# Changes to a nanobody against the cytidyltransferase-like domain-containing protein

The target is a cytidyltransferase-like domain-containing protein, and the binder is a nanobody. Residues are numbered sequentially along each chain as shown.

Target sequence: MFYKNVSLVTGGFDPIHSGHISYFSRAKDFSDFLVVGINTEEWLTRKKGQYFQSWKERAEIIRHLTMVDAVITVPDDDQGSACGAIAKCLEIADKVIFCNGGDRGKSNTPETDKYGENPRVQFEFGIGGDDKMNSSSWILKGYFDRQRKLLGI

Starting nanobody: QVKLEESGGGSVQAGGSLRLSCAASGHISNWLRAGWFRQVPGKEREGVARIRIRRGTTWYADSVRDRFTISQDNAKNTVYLQMNSLKLEDTAIYYCTLLFLEEGEEYQFKTVWGQGTQVTVSS

The two are predicted to dock like this:
Amino acid sequence: MFYKNVSLVTGGFDPIHSGHISYFSRAKDFSDFLVVGINTEEWLTRKKGQYFQSWKERAEIIRHLTMVDAVITVPDDDQGSACGAIAKCLEIADKVIFCNGGDRGKSNTPETDKYGENPRVQFEFGIGGDDKMNSSSWILKGYFDRQRKLLGI
Amino acid sequence: QVKLEESGGGSVQAGGSLRLSCAASGHISNWLRAGWFRQVPGKEREGVARIRIRRGTTWYADSVRDRFTISQDNAKNTVYLQMNSLKLEDTAIYYCTLLFLEEGEEYQFKTVWGQGTQVTVSS
């Protein structure tokens, strides 16, 4: 394989914020090659009701971050899982270190169901603090609330 | 389509040097990594040296460390393997490989391999 180990993080990152930067930096510490998988607009729409930035816009921003070595698409599946991104990384690395934020449970996920006993997939949890999707939602909600007050609605 | 063309192989006496070249043709905007692998007939292919194109970070197998140097010339889309202090056990077919990101509707990894070039070290 091209790499002995790669680190993988996945998410919507919509919008990206400093909590995501901390998350990426900590994930990078597990290997010399960080892959960021970015979820689709359809995934975001299903999970959040809408999306803020296109996949292309999020990818362009993220690929220019200093700790990010590659950006890939997370294929959208029926469970909204990262399994497709893990599979893509297994094509290029002997071992994939799948890094989960502090908001993720340690079991009963599609990823642990499929890869939990796979010796080529290592799970790390509690990386970078709180749920990054919730933080993005709080940023957008805060902006919306300020606009509502400004407009008197 | 990305294609790789290797050159610089041949025969050399032990202790000698060779320089392998790997030229990539086609438009490559998102190179991630290039490398050299080698194979002795009847044995598994082994990684020799790798380089991250953007960052320049290198890796070497223990068997070639301090004797081999991988480098790049981005202007010519070419990767080199300088092989010094060659030993009999360095005799193999050497393969160049390139990992890049194929950008389309989905971003995905793509690997391309060269045809291989023979290196023969004699006493």
């Amino acid at each position: 394989m091209f790499y002995k180990n790669v680190s993988l993080v996945t998410g919507g990152f919509d919008p990206i914020h400093s909590g995501h930067i901390s998350y990426f930096s900590r994930a990078k510490d597990f290997s010399d090659f960080l892959v960021v998988g970015i979820n689709t607009e359809e995934w975001l729409t299903r999970k959040k009701g809408q999306y803020f930035q296109s996949w292309k816009e999020r990818a362009e921003i993220i690929r220019h971050l200093t700790m990010v070595d590659a950006v890939i698409t997370v294929p959208d599946d029926d469970q909204g899982s990262a399994c497709g991104a893990i599979a893509k990384c297994l094509e290029i690395a002997d071992k994939v270190i799948f890094c989960n934020g502090g908001d993720r449970g340690k079991s009963n996920t599609p990823e642990t169901d499929k890869y939990g006993e796979n010796p080529r997939v290592q799970f790390e949890f509690g990386i970078g603090g709180d749920d990054k999707m919730n933080s993005s939602s709080w940023i957008l909600k805060g902006y919306f609330d300020r606009q509502r007050k400004l407009l008197g609605i | 389509q990305v294609k790789l063309e290797e050159s610089g192989g041949g025969s050399v006496q032990a202790g000698g040097s060779l320089r392998l070249s790997c030229a990539a043709s086609g438009h490559i905007s998102n190179w991630l990594r290039a490398g050299w692998f080698r194979q002795v007939p009847g044995k598994e292919r082994e990684g020799v040296a790798r380089i991250r194109i953007r960052r320049g970070t290198t890796w070497y197998a223990d068997s070639v460390r301090d004797r081999f140097t991988i480098s790049q010339d981005n202007a010519k889309n070419t990767v080199y393997l300088q092989m010094n202090s060659l030993k009999l056990e360095d005799t193999a077919i050497y393969y160049c490989t390139l990992l890049f990101l194929e950008e389309g509707e989905e971003y995905q990894f793509k690997t391309v391999w060269g045809q291989g070039t023979q290196v023969t070290v004699s006493s």

The poses and effects described here are what a structure prediction model expects, not measurements, and real binding may differ.

## The CDR3 and CDR2 loops of the starting nanobody

The first trial was Y107L, in the binder's CDR3 loop. The starting design, which served as the first running best, had no settled pose on the target, so the contacts of Y107 could not be read. The replacement was predicted to be deleterious, and Y107 was kept. The variant had no dependable pose either. Leucine lacks tyrosine's aromatic ring and hydroxyl, which may matter here, but no contacts were available to test that.

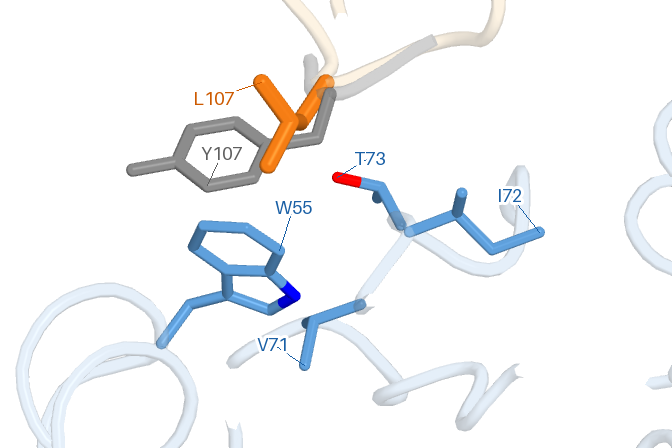
Close-up of Y107L, with the old side chain in gray, the new one in orange and target residues W55, V71, I72 and T73 in blue. Each close-up shows one of several predicted models, with close polar atoms joined by dashes; the text follows the consensus of the predictions, so the two can differ.

The second trial, R52I, exchanged a charged CDR2 side chain for a branched nonpolar one. The contacts of R52 were likewise unknown. The predicted effect was neutral, and the arginine stayed. With no reliable pose before or after, the structures offered no explanation.

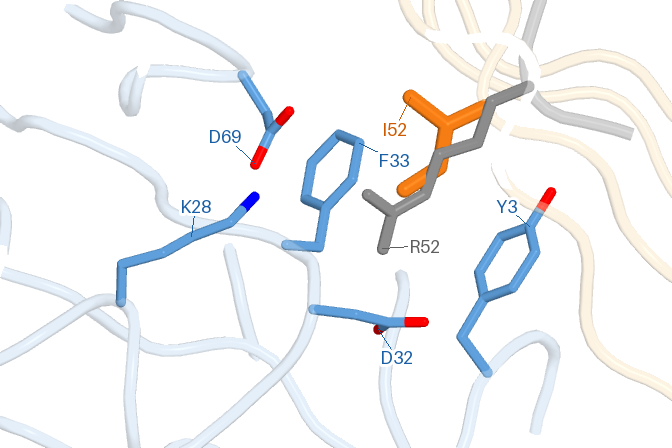
Close-up of R52I, with target residues Y3, K28, D32, F33 and D69.

The next trial placed a different nonpolar side chain at the same CDR2 position, R52L, again from an unresolved pose. It was a poorer predicted binder than the running best and was dropped. Leucine, like isoleucine, removes the positive charge, so loss of charge alone does not account for the difference between the two results. The pose remained unsettled.

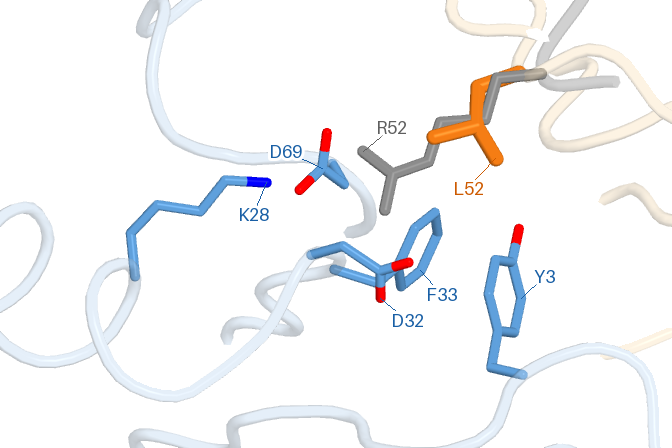
Close-up of R52L, with target residues Y3, K28, D32, F33 and D69.

The fourth trial joined R55L in CDR2 + E106N in CDR3, removing one positive and one negative charge from the binder. Neither residue had contacts that could be read. The pair was disfavored by the calculation, and both original residues were retained. Lost charge pairing is a possible reason, but the variant also lacked a trustworthy pose, and the two replacements were not separated.

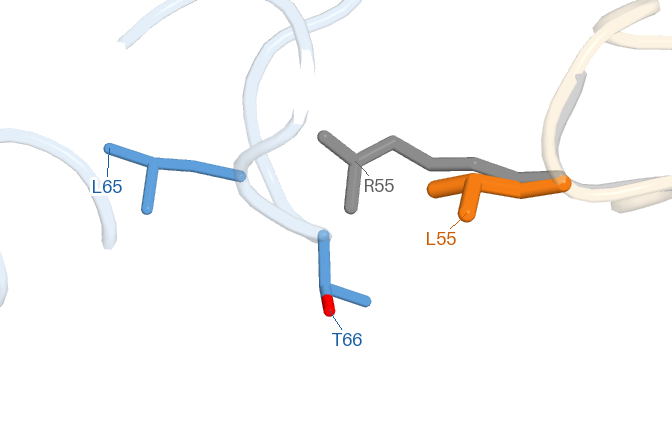
Close-up of R55L, with the old binder laid onto the new pose and target residues L65 and T66.

## CDR3 and its neighbor CDR1

T111A shortened a polar side chain near the end of CDR3, one whose contacts were still unresolved. The replacement was predicted to be beneficial, and A111 entered the running best. The new model had a readable pose, in which A111 lay against F2, in a loop near the start of the target. A small nonpolar side chain plausibly suits that aromatic neighbor better than threonine.

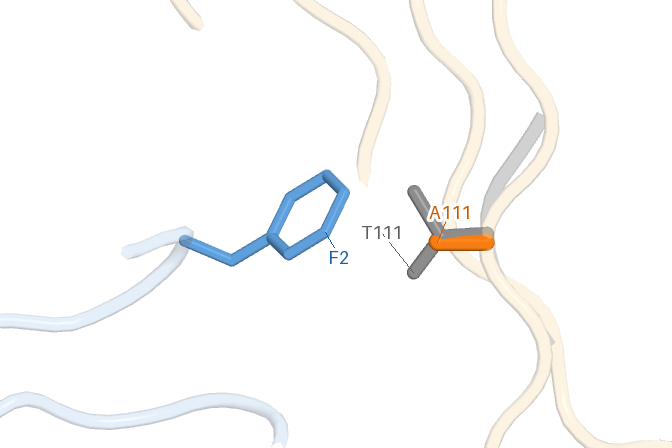
Close-up of T111A, with target residue F2.

The following trial combined L32F in CDR1 + F109N in CDR3. In the running best, L32 made only light contact with the target's Y3, D69 and A70, while F109 was buried against V35, A70, I72, K88, C89 and I92, a largely nonpolar surface of strands and a helix. The pair was computed to be strongly unfavorable and was rejected. The confident pose disappeared. Polar asparagine is probably a poor substitute for phenylalanine on that surface, though L32F may have contributed.

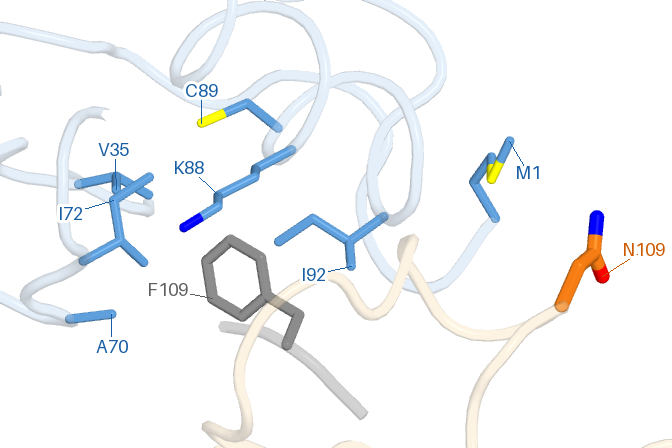
Close-up of F109N, with the variant laid onto the earlier design's pose and target residues M1, V35, A70, I72, K88, C89 and I92.

L101V trimmed a nonpolar CDR3 side chain that had grazed V71 and I72 on the target's strands. The calculation favored it by a wide margin, and V101 was carried forward. Valine made similarly light contact, now with A70 and V71, while the binder's T97 lost its contact with F2. These small changes do not explain so large a predicted gain.

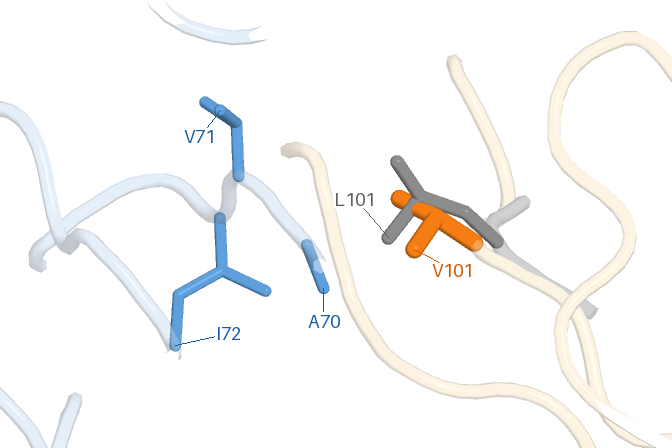
Close-up of L101V, with target residues A70, V71 and I72.

## CDR2 beside D32, and the surrounding loops

With a pose in hand, R52 could be seen in CDR2 forming a salt bridge with the target's D32 and a side-chain hydrogen bond to that residue's backbone. R52N was a poorer predicted binder, so the arginine remained. Asparagine only skimmed D69, although T97 regained contact with F2. The likely reason is that neutral asparagine cannot replace the charge pairing with D32.

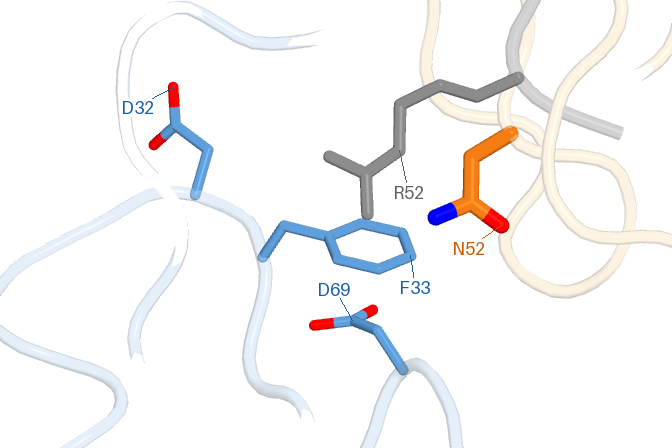
Close-up of R52N, with target residues D32, F33 and D69.

The next trial joined R33M in CDR1 + R55H in CDR2 + Q108T in CDR3. R33 had hydrogen-bonded to the backbone of F2 and lain along Y3; R55 had formed salt bridges with D32 and D69, but sat close to the like-charged K28; Q108 had rested on K88. Together the replacements were predicted to be beneficial, and all three were kept. M33 now contacted both F2 and Y3, H55 touched D69 lightly, and T108 stayed against K88. Elsewhere, the binder's R50 and T97 gained contacts with F2, while N30 lost its hydrogen bond to R63 and R54 its bond to the backbone of V68. Methionine's nonpolar side chain may suit the two target aromatics, but the gain cannot be assigned to any one replacement.

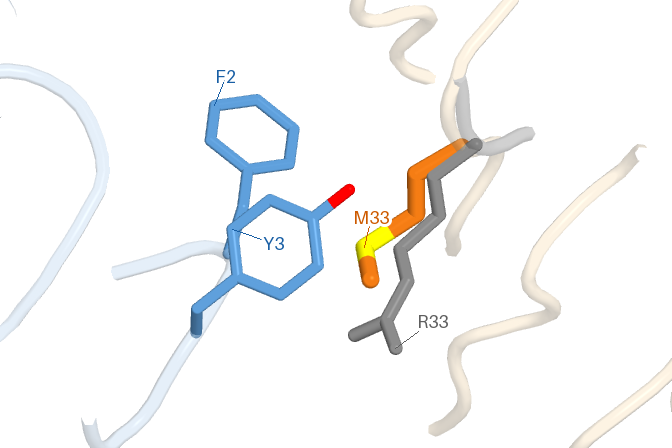
Close-up of R33M, with target residues F2 and Y3.

F100E put a negative charge in place of an aromatic ring in CDR3, at a position with no lasting contact with the target. The predicted effect was neutral, and F100 was retained. E100 made no lasting contact either, which fits a side chain that plays little part in the interface.

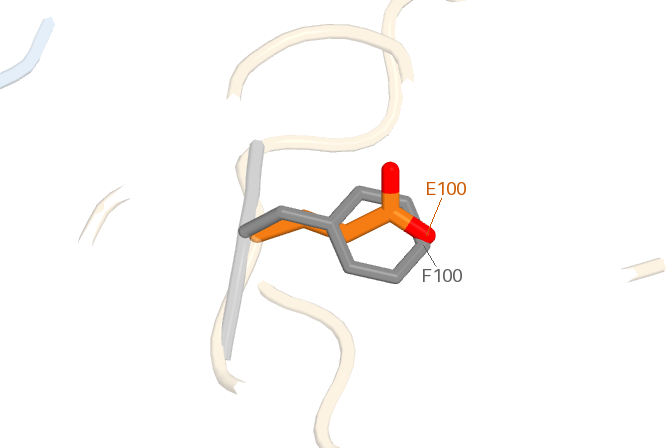
Close-up of F100E, with no target residue close enough to be drawn.

The next trial returned to CDR2 with R52Q + R54K. R52 still paired with D32 and also lay against F33, whereas R54 had no steady partner on the target. The combination was a better predicted binder, and both replacements joined the running best. Q52 kept the contact with F33 but lost the salt bridge; K54 hydrogen-bonded to the backbone of R63, L65 and V68. H55 gained a bond to the backbone of T66, and contacts around F2 and Y3 were rearranged. The new lysine bonds may have outweighed the lost charge pair, although the two replacements were not tested apart.

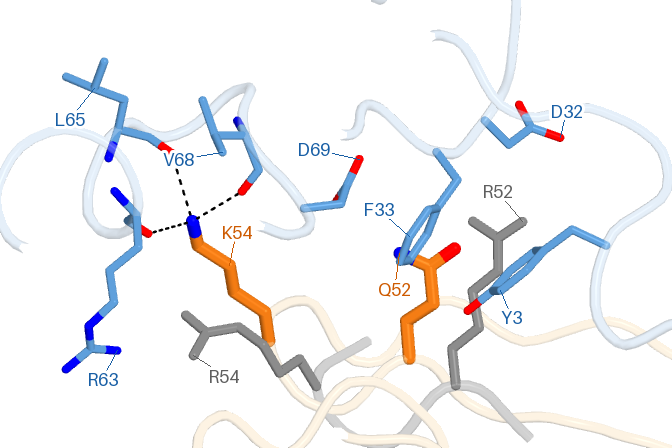
Close-up of R52Q + R54K, with target residues Y3, D32, F33, R63, L65, V68 and D69.

## Side chains facing the target's strands

Y107M + F109Y altered two neighboring parts of CDR3. Y107 lay against W55 and I72, and its backbone hydrogen-bonded to T73 and K88; F109 filled the nonpolar surface formed by V35, A70, I72, C89 and I92, beside K88. The pair was predicted to be highly deleterious and was discarded. No reliable pose remained. Tyrosine's added hydroxyl may be unwelcome on so nonpolar a surface, but the loss of the aromatic ring at 107 could equally be responsible.

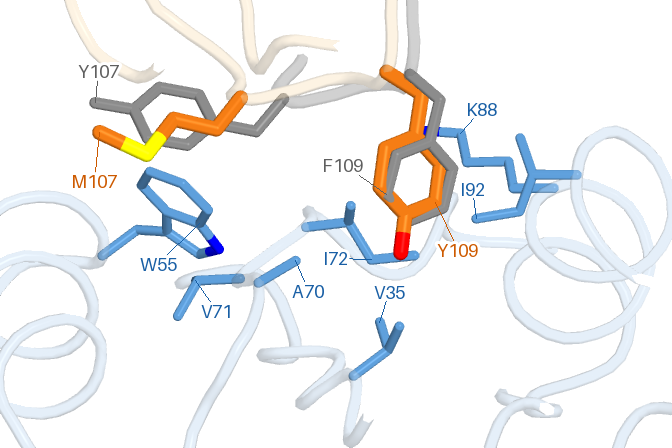
Close-up of Y107M + F109Y, with target residues V35, W55, A70, V71, I72, K88 and I92.

L32S tested CDR1 alone. L32 lay against F33 and A70, both on the target's strands. The predicted effect was strongly negative, so leucine was kept. S32 had no steady contact with the target, and Q52 and K54 also lost some of theirs, despite new contacts from W31 to R63 and from M33 to Y3. Serine is probably too small and polar to replace leucine here.

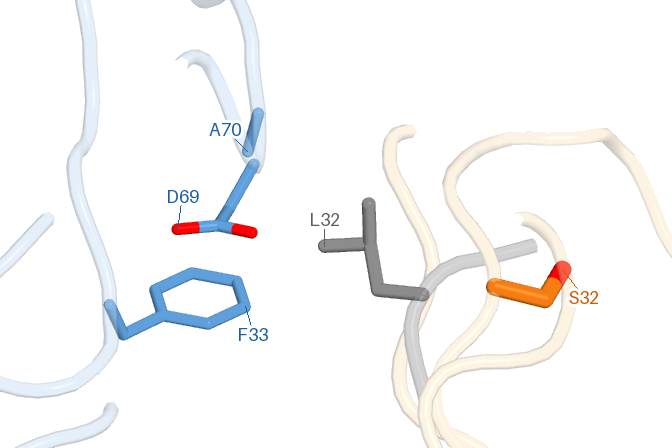
Close-up of L32S, with target residues F33, D69 and A70.

L32S appeared again in L32S + T97R + Y107F, the last two replacements being in CDR3. T97 touched F2, and Y107 held the contacts with W55, I72, T73 and K88 described above. The calculation heavily disfavored the trio, and none was adopted. S32 only brushed Y3 and F33, R97 still met F2, and F107 preserved all the listed contacts of Y107. Since L32S alone had fared just as badly in kind, it may account for much of the loss; the effects of T97R and Y107F remain unknown.

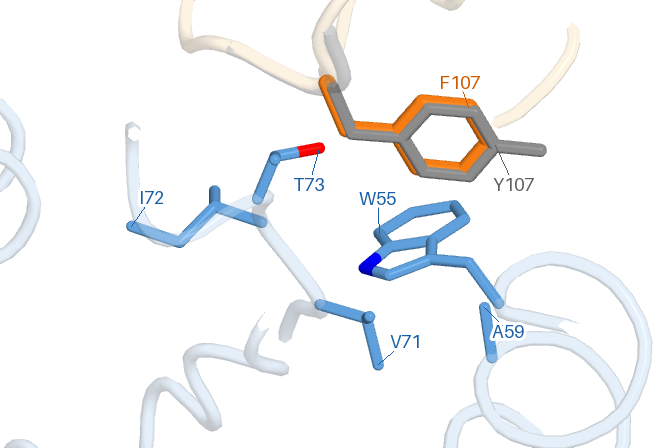
Close-up of Y107F, with target residues W55, A59, V71, I72 and T73.

F109V isolated the CDR3 phenylalanine, which still lay against V35, A70, I72, K88, C89 and I92. It was computed to be strongly unfavorable, and F109 stayed. V109 reached only I92. Valine is nonpolar but much smaller, so it probably leaves most of this surface uncovered.

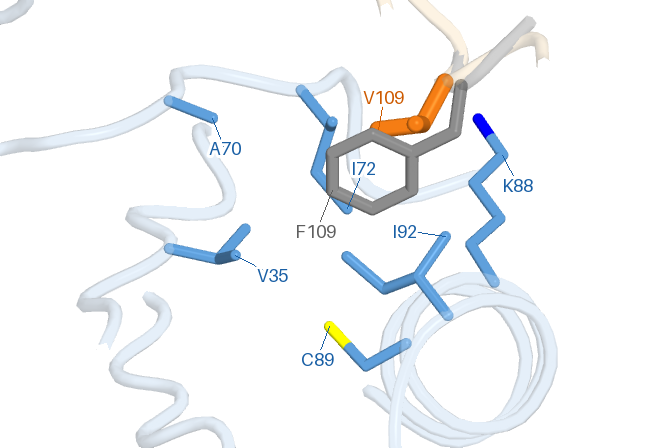
Close-up of F109V, with target residues V35, A70, I72, K88, C89 and I92.

## Combined replacements across the loops

S29D + A34M + Q52N changed two CDR1 residues without steady target contacts and a CDR2 glutamine resting on F33. The predicted effect was neutral overall, and the running best was left unchanged. D29 and M34 gained no target contacts, while N52 exchanged F33 for a hydrogen bond to D69. That exchange may have been roughly even.

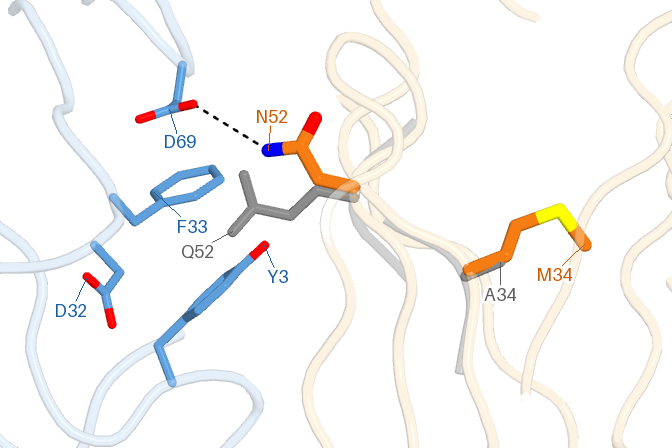
Close-up of Q52N + A34M, with target residues Y3, D32, F33 and D69.

Q52M + H55T in CDR2 were joined with L99V in CDR3. Q52 lay on F33, H55 hydrogen-bonded to the backbone of T66, and L99 contacted F2 and I92. The trio was predicted to be deleterious, and the original residues remained. M52 shifted to Y3, T55 found no steady partner, and V99 kept F2 but lost I92. R50 and K54 also gave up hydrogen bonds to the target's backbone. Fewer polar contacts may explain the result, but no single replacement can be blamed.

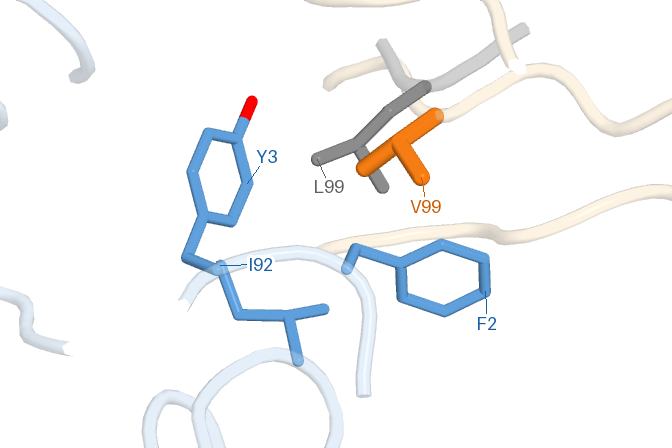
Close-up of L99V, with target residues F2, Y3 and I92.

The overall best was therefore the design from the R52Q + R54K trial, which also carried T111A, L101V, R33M, R55H and Q108T. It was a far better predicted binder than the starting nanobody.

Final nanobody: QVKLEESGGGSVQAGGSLRLSCAASGHISNWLMAGWFRQVPGKEREGVARIQIKHGTTWYADSVRDRFTISQDNAKNTVYLQMNSLKLEDTAIYYCTLLFVEEGEEYTFKAVWGQGTQVTVSS

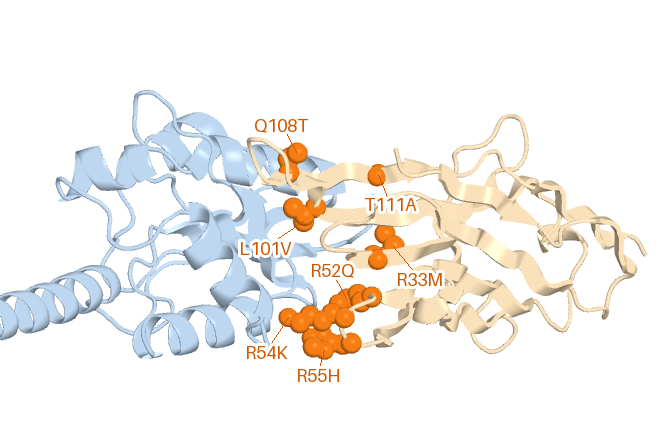
The whole final complex, with the target in pale blue, the binder in pale orange and the side chains that differ from the start as orange spheres.

## What this target wants from a binder

The predictions favor a large, wholly nonpolar aromatic side chain at binder position 109, set against the target's V35, A70, I72, C89 and I92. Valine alone was strongly disfavored there, and asparagine and tyrosine each failed in company with another replacement. Position 32 appears to need a nonpolar side chain of leucine's size against F33 and A70; serine should be avoided, while phenylalanine was never tested alone.

At position 107, tyrosine is the safest choice, beside W55 and I72. Leucine was disfavored before a pose was available, and methionine and phenylalanine were tried only in losing combinations, so the need for the hydroxyl is unsettled. E106, which in the final model pairs with K88, is also worth keeping, though its replacement was never isolated.

Around F2, small or nonpolar side chains seem suitable: A111 was favored alone, and M33 within a group. In CDR2, polar side chains able to reach the target's backbone, such as K54 and H55, accompanied predicted gains. Position 52 depends on its surroundings: asparagine was worse than arginine when tested alone, yet glutamine succeeded alongside K54. V101 was strongly favored for reasons its contacts do not reveal, and position 100 appears free to vary.